# Side-chain recognition between a minibinder and LpqN

The target is LpqN, a lipoprotein of the Mycobacteriaceae, and the sequence shown may cover only one domain of it.

Target sequence: MPTPAGTGEATRASVSDPAAPRITITVPEGWSSTPGQGSTALTLTGPEGTSGEVTIVKTDLEPAEAFTQYNDELFARSDFSVVNTLPAEFCGFSGQRLFGTWADAPGEGIDFANRITHIWTNTGNYLVTIHLQGPNTSADLAAAKDTLLADFPIVIP

Starting minibinder: EREVYLGMSPEELKELSDEERELLRSIIERNVKELESEGIDLNKDVDVRVPIRKKGRLRVHPLRFN

Co-folded model of the target and the binder:
Amino acid sequence: MPTPAGTGEATRASVSDPAAPRITITVPEGWSSTPGQGSTALTLTGPEGTSGEVTIVKTDLEPAEAFTQYNDELFARSDFSVVNTLPAEFCGFSGQRLFGTWADAPGEGIDFANRITHIWTNTGNYLVTIHLQGPNTSADLAAAKDTLLADFPIVIP
Amino acid sequence: EREVYLGMSPEELKELSDEERELLRSIIERNVKELESEGIDLNKDVDVRVPIRKKGRLRVHPLRFN
Repeated sequence: MPTPAGTGEATRASVSDPAAPRITITVPEGWSSTPGQGSTALTLTGPEGTSGEVTIVKTDLEPAEAFTQYNDELFARSDFSVVNTLPAEFCGFSGQRLFGTWADAPGEGIDFANRITHIWTNTGNYLVTIHLQGPNTSADLAAAKDTLLADFPIVIP
Repeated sequence: EREVYLGMSPEELKELSDEERELLRSIIERNVKELESEGIDLNKDVDVRVPIRKKGRLRVHPLRFN
């Protein structure tokens, strides 16, 4: 059984694109990470069926359009989706927190929580996403999301 | 009925089965409680999108709180 500790391991998330920003997230006890491939910087695994990923994707979209596209993709994943969207600017970068529930059928709910950040650089713009999800019967997503979705250090090369 | 409080008309709600209505109510209420616990002003600080059924198809509906 995982033990909530309120602390975690600082973990670098990066992709092979040398111009892409790199971020550091705090992975709490009970969760683990592995490097991803392509635009996926990290894959996250937590207790009780919780999971997540960090992506870093180059984009030509302005912040509002990038966020709308991401919101639409979240909503479209399930017939019964609720998506709540909040501003989440930090370090001068536009961003959103997104959370909600996917439920294709009665009794089958998945909660999700995201932080998305549009980062401009001298060589291009990037959408950084932290996506978390888990069964809506589990408390483990709620326990981890404040740590995993906190404002994060950014390194622009 | 309580579904009206959620910004949906009785006409929109009648196309859902009883089970679908209860599912929708439960996930909206769950998400509203989360927003309220964080001190978020539901009328100003958040955009909420939910499904409705129209002519047998699910469509996006923005939810407003008064």

The site centers on the target strand that runs from Phe80 to Pro87, flanked by Phe75 on one side and by Phe99, Thr101 and Asp111 on the other. The binder pairs its second strand with this strand and lays its second helix across the adjoining surface.

Every structure and effect described here comes from computational prediction, not measurement. Each trial makes one replacement in the binder and is compared with the baseline, the best design up to that point.

## Trial 1. R30Y

The helix replacement R30Y is predicted to be deleterious. Arg30 forms a salt bridge with target Asp111 and a hydrogen bond to the backbone of target Asn136. The tyrosine variant has no reliable docking position, perhaps because its bulky, rigid side chain fits poorly here.

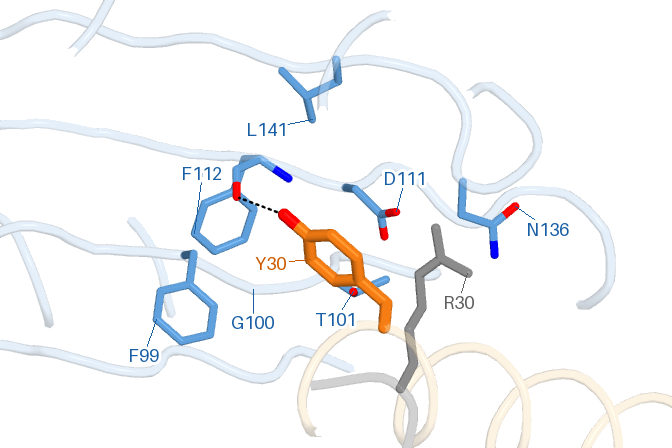
R30Y near Asp111 and Asn136, with the old side chain gray, the new one orange and target residues blue. Only one of the repeated predictions is pictured each time, with dashes for its possible hydrogen bonds; some don't hold up in repeat predictions, and the text doesn't count them.

## Trial 2. V46E

V46E ranks worse than the baseline. Val46, in a loop, rests against target Asn84 and Leu86. With glutamate the binder finds no dependable placement, plausibly because a charge is costly beside the nonpolar leucine.

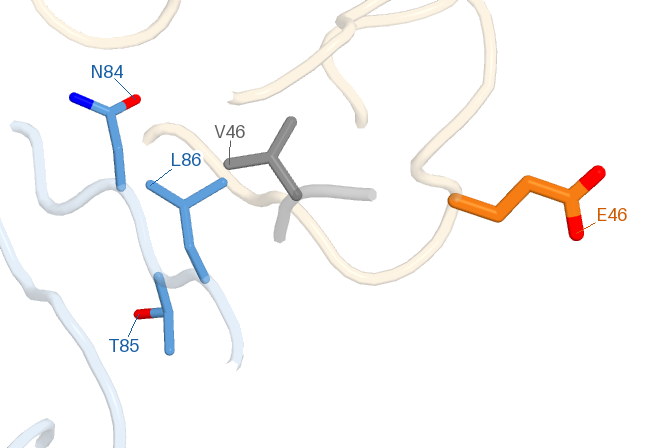
V46E overlaid on the earlier design's pose, beside target Asn84, Thr85 and Leu86.

## Trial 3. R30H

R30H scores far above the baseline and is carried forward. Histidine trades arginine's salt bridge for a hydrogen bond and close packing with target Asp111, while still touching target Asn136. Binder Glu34 loses its contacts with target Phe99 and Lys145. A compact polar ring appears to suit this spot better than a long cation.

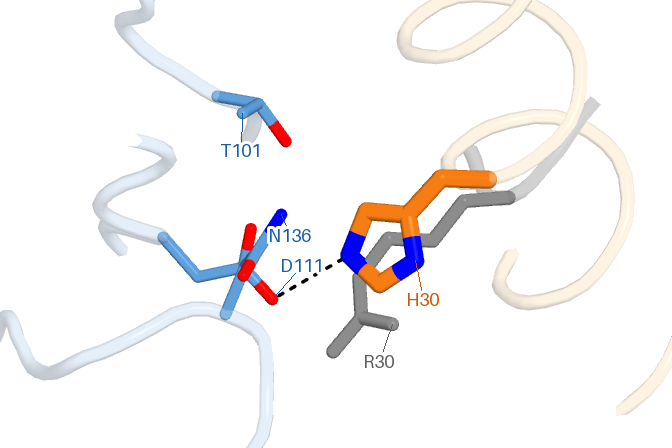
R30H with target Thr101, Asp111 and Asn136.

## Trial 4. R49P

With R49P, the design is predicted to bind much more weakly. Arg49, in the pairing strand, engages target Asn71, Asp72 and Phe75, and its backbone hydrogen-bonds to that of target Val83. Proline lacks both the long side chain and an amide hydrogen, which may explain why no credible complex emerges.

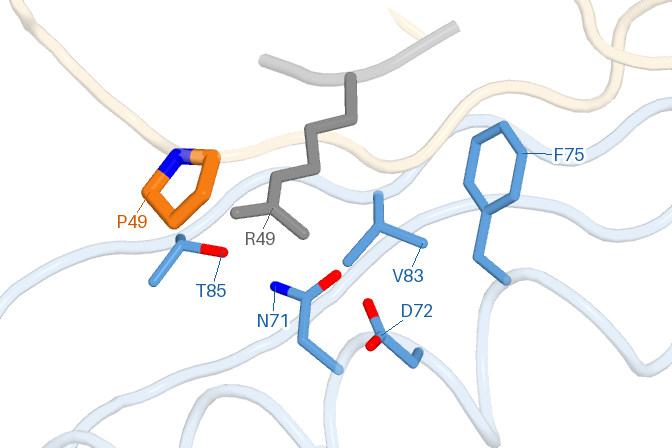
R49P overlaid on the earlier design's pose, near target Asp72, Phe75 and Val83.

## Trial 5. E20Q

E20Q ranks far worse. Glu20, in the helix, lies against target Phe80, and the glutamine variant cannot be docked with confidence. Glutamine has nearly the same shape, so this contact does not explain the result.

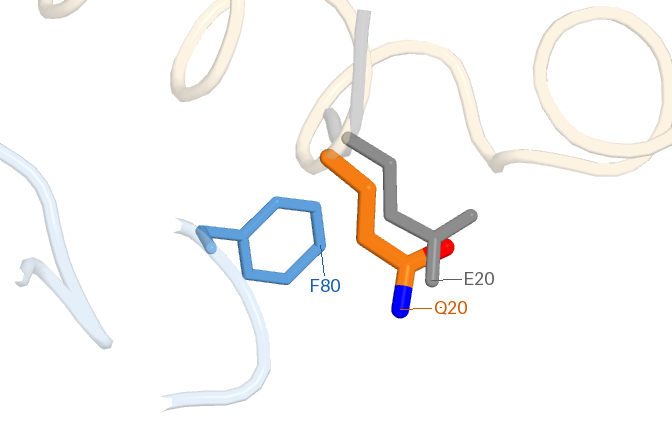
E20Q beside target Phe80.

## Trial 6. L23W

L23W scores below the baseline. Leu23, in the helix, covers target Phe80 and the stretch from Ala103 to Pro106. Tryptophan reaches further along that loop and hydrogen-bonds to the backbones of target Ala103 and Ala105, but leaves Phe80. Binder Ile27 and Pro51 also lose Phe80, although Ile52 gains it. The new contacts seemingly fail to compensate for disturbed packing around this ring.

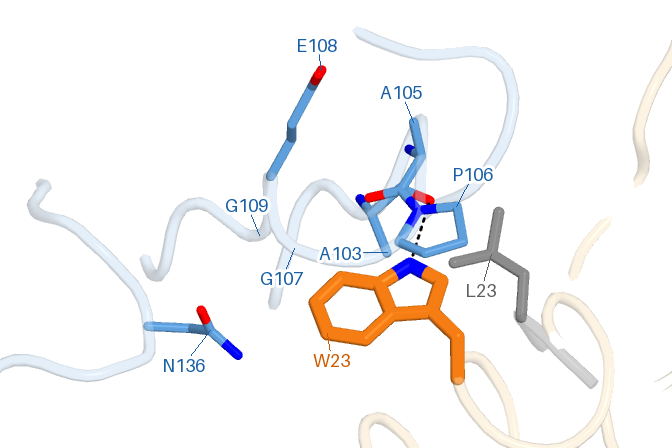
L23W along the target loop from Ala103 to Gly109.

## Trial 7. L58E

L58E is predicted to be strongly deleterious. Leu58, in the third strand, touches target Asp79 and Phe80, whereas glutamate makes no lasting contact. Binder Val46 and Val50 also lose their hold on the target strand. An acid is probably unwelcome beside an aspartate and an aromatic ring.

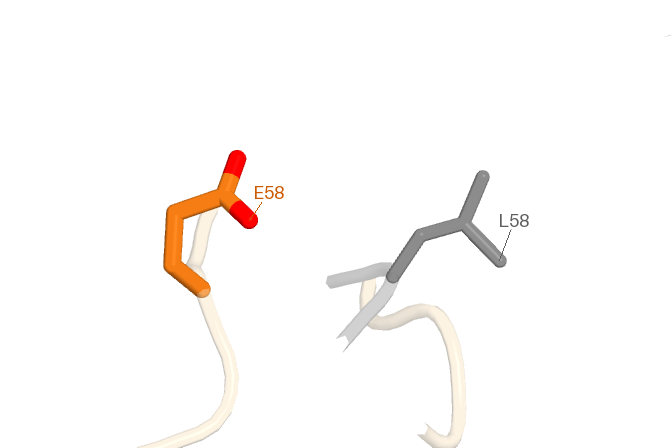
L58E with the old binder overlaid on the new pose and no target residue near enough to draw.

## Trial 8. V48I

V48I is predicted to be beneficial and joins His30 in the baseline. Either side chain, in the pairing strand, only grazes target Val82, Val83 and Asn84, and binder Arg49 loses its hydrogen bond to target Asn71. The contacts do not account for the gain, though the extra carbon might improve the binder's internal packing.

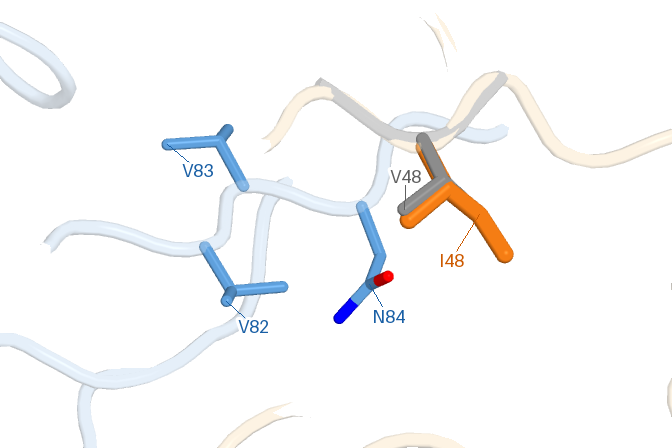
V48I near target Val82, Val83 and Asn84.

## Trial 9. E34Q

E34Q is predicted to be neutral, and the baseline stands. In the current design, Glu34 of the helix again forms a salt bridge with target Lys145. Glutamine hydrogen-bonds to target Asp111 instead, so one polar interaction apparently substitutes for the other.

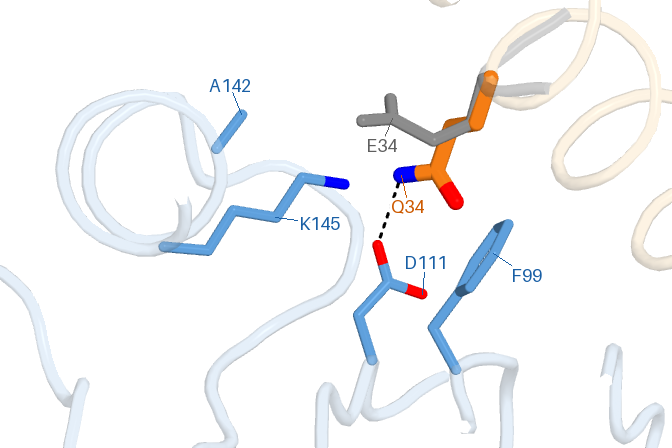
E34Q near target Phe99, Asp111 and Lys145.

## Trial 10. N31H

N31H scores far below the baseline. Asn31, in the helix, nestles against target Val82 and Gly100 and hydrogen-bonds to target Asn84 and Thr101. Histidine yields no trustworthy arrangement, suggesting that its ring cannot match the small amide's fit and bonding geometry.

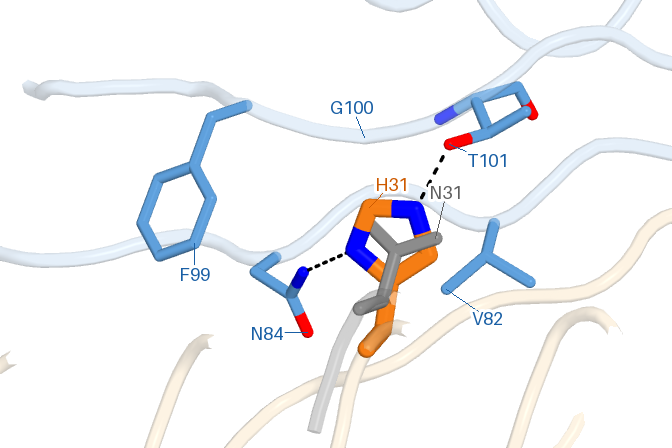
N31H among target Val82, Asn84, Gly100 and Thr101.

## Trial 11. H30Y

H30Y ranks worse. Tyrosine preserves histidine's contacts with target Asp111 and Asn136 and adds a hydrogen bond to the latter's backbone. However, binder Ile27 shifts from target Thr101 to Ala103, and binder Asn31 loses target Gly100. The larger ring may unsettle its helical neighbors, consistent with trial 1.

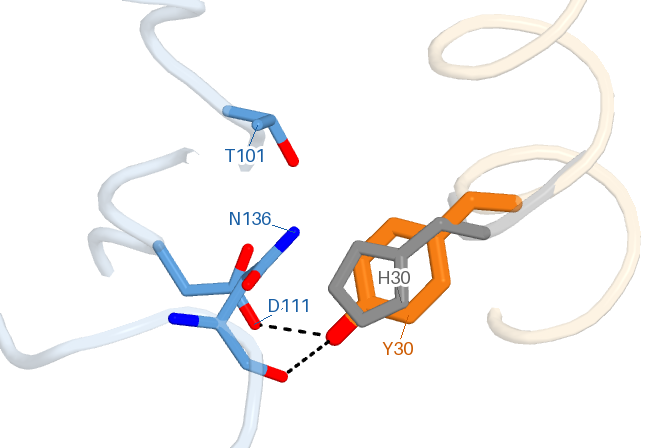
H30Y with target Thr101, Asp111 and Asn136.

## Trial 12. V50I

With V50I, the design is predicted to bind more tightly and becomes the baseline. Both side chains, in the pairing strand, meet target Val82. Binder Ile27 and Pro51 now reach target Ser81, Pro51 through a backbone hydrogen bond as well. Extended strand pairing seems to outweigh the losses, which include the salt bridge from binder Arg49 to target Asp72.

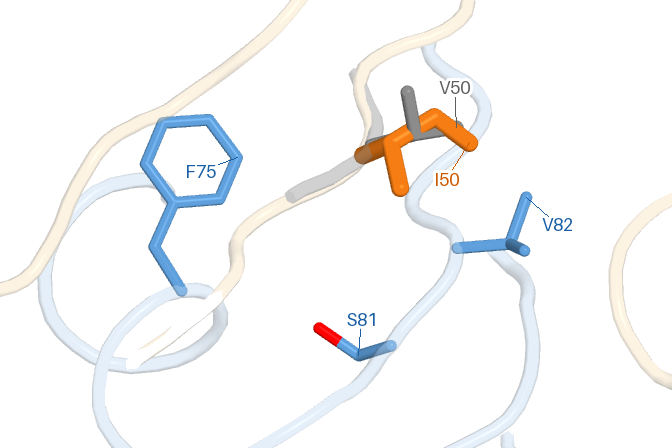
V50I near target Phe75, Ser81 and Val82.

## Trial 13. R49K

R49K ranks far worse. Arg49 now lies against target Phe75 and retains its backbone bond to target Val83. Lysine conserves the charge and could make that bond, yet the variant has no reliable placement. Arginine's flat guanidinium group may be what suits the aromatic ring, a feature proline also lacks.

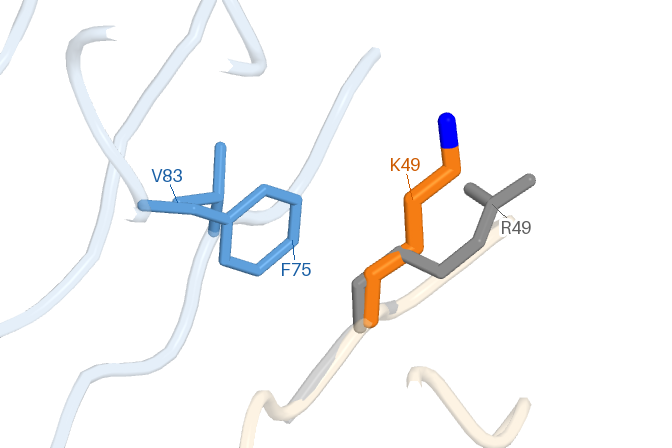
R49K beside target Phe75 and Val83.

## Trial 14. I48V

The reversion I48V is predicted to be strongly deleterious. Both residues only brush target Val82 through Asn84, but binder Ile50 loses target Val82, and binder Arg53 loses its hydrogen bond to the backbone of target Ala76. Together with trial 8, this suggests that Ile48 supports the strand indirectly.

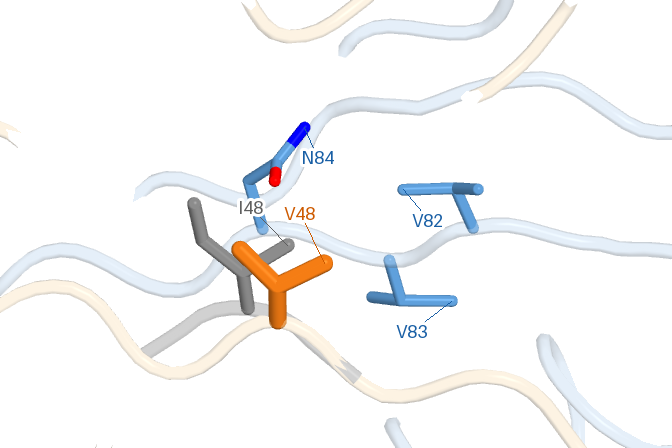
I48V near target Val82, Val83 and Asn84.

## Trial 15. E38R

E38R scores about level with the baseline and is not kept. Glu38, in the helix, forms salt bridges with target Arg97 and Lys145. Arginine pairs with target Asp146 instead, while sitting near the like charge of Lys145. This mixed-charge patch appears to offer a partner for either sign.

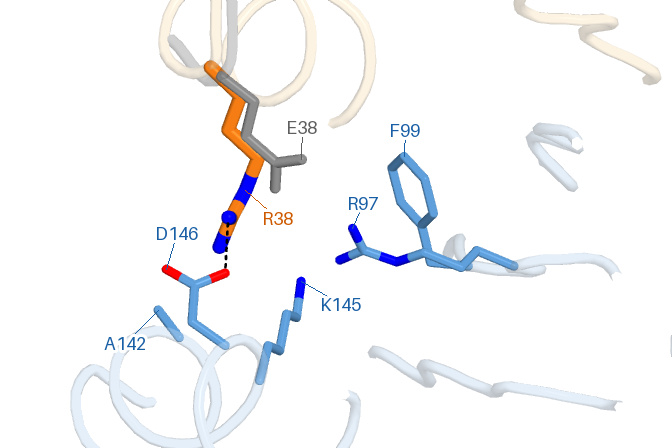
E38R near target Arg97, Lys145 and Asp146.

## Trial 16. P51G

P51G is predicted to be neutral, so proline stays. Pro51, in the pairing strand, contacts target Phe75, Ser81 and Val83. Glycine gives up that packing but keeps the backbone hydrogen bond to Ser81, which may matter more than the ring.

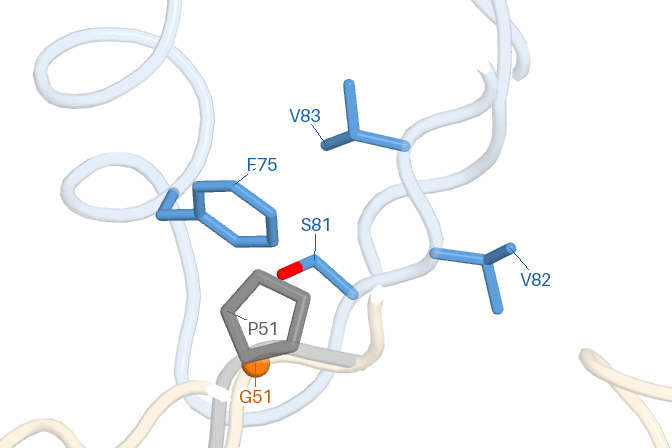
P51G beside target Phe75, Ser81 and Val83.

## Trial 17. R21Q

R21Q scores far below the baseline. Neither residue at this helix position makes a persistent contact with the target, although binder Ile50 loses target Val82. The contacts leave so large a drop unexplained.

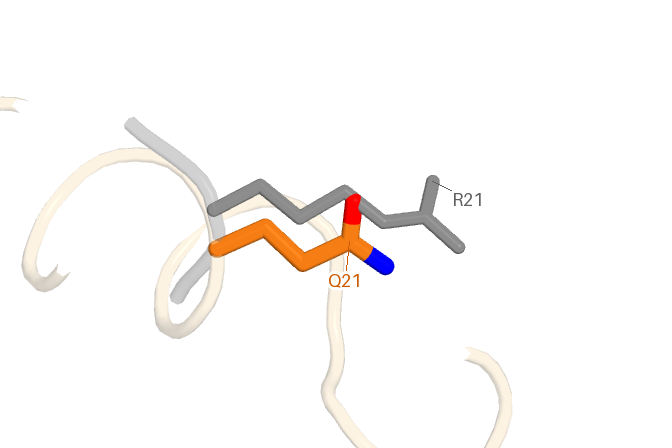
R21Q, with no target residue near enough to draw.

## The final design

The best design overall is R30H/V48I/V50I, which ranks far better than the start and has a confidently predicted interface.

Final sequence: EREVYLGMSPEELKELSDEERELLRSIIEHNVKELESEGIDLNKDVDIRIPIRKKGRLRVHPLRFN

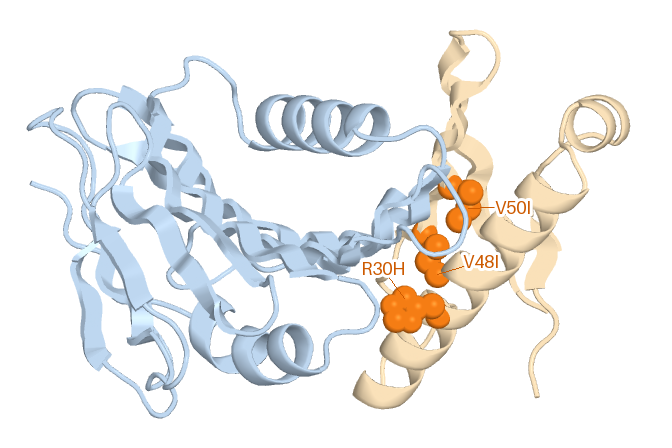
The final complex, with the target pale blue, the binder pale orange and the changed side chains as orange spheres.

## What LpqN asks of a binder

The predictions favor a binder strand whose backbone pairs with the target's, through positions 47, 49, 51 and 53. Along it they prefer isoleucine at 48 and 50 and arginine at 49, against target Phe75. On the helix they favor Leu23 and Ile27 over target Phe80, a small amide at 31 between target Asn84 and Thr101, and histidine at 30 against target Asp111.

Binder positions 34, 38 and 51 tolerate the alternatives tried, while Glu20 and Arg21 are best retained despite unclear reasons. The predictions argue against acids at the nonpolar positions 46 and 58, proline or lysine at 49, and oversized side chains such as tryptophan at 23, tyrosine at 30 or histidine at 31.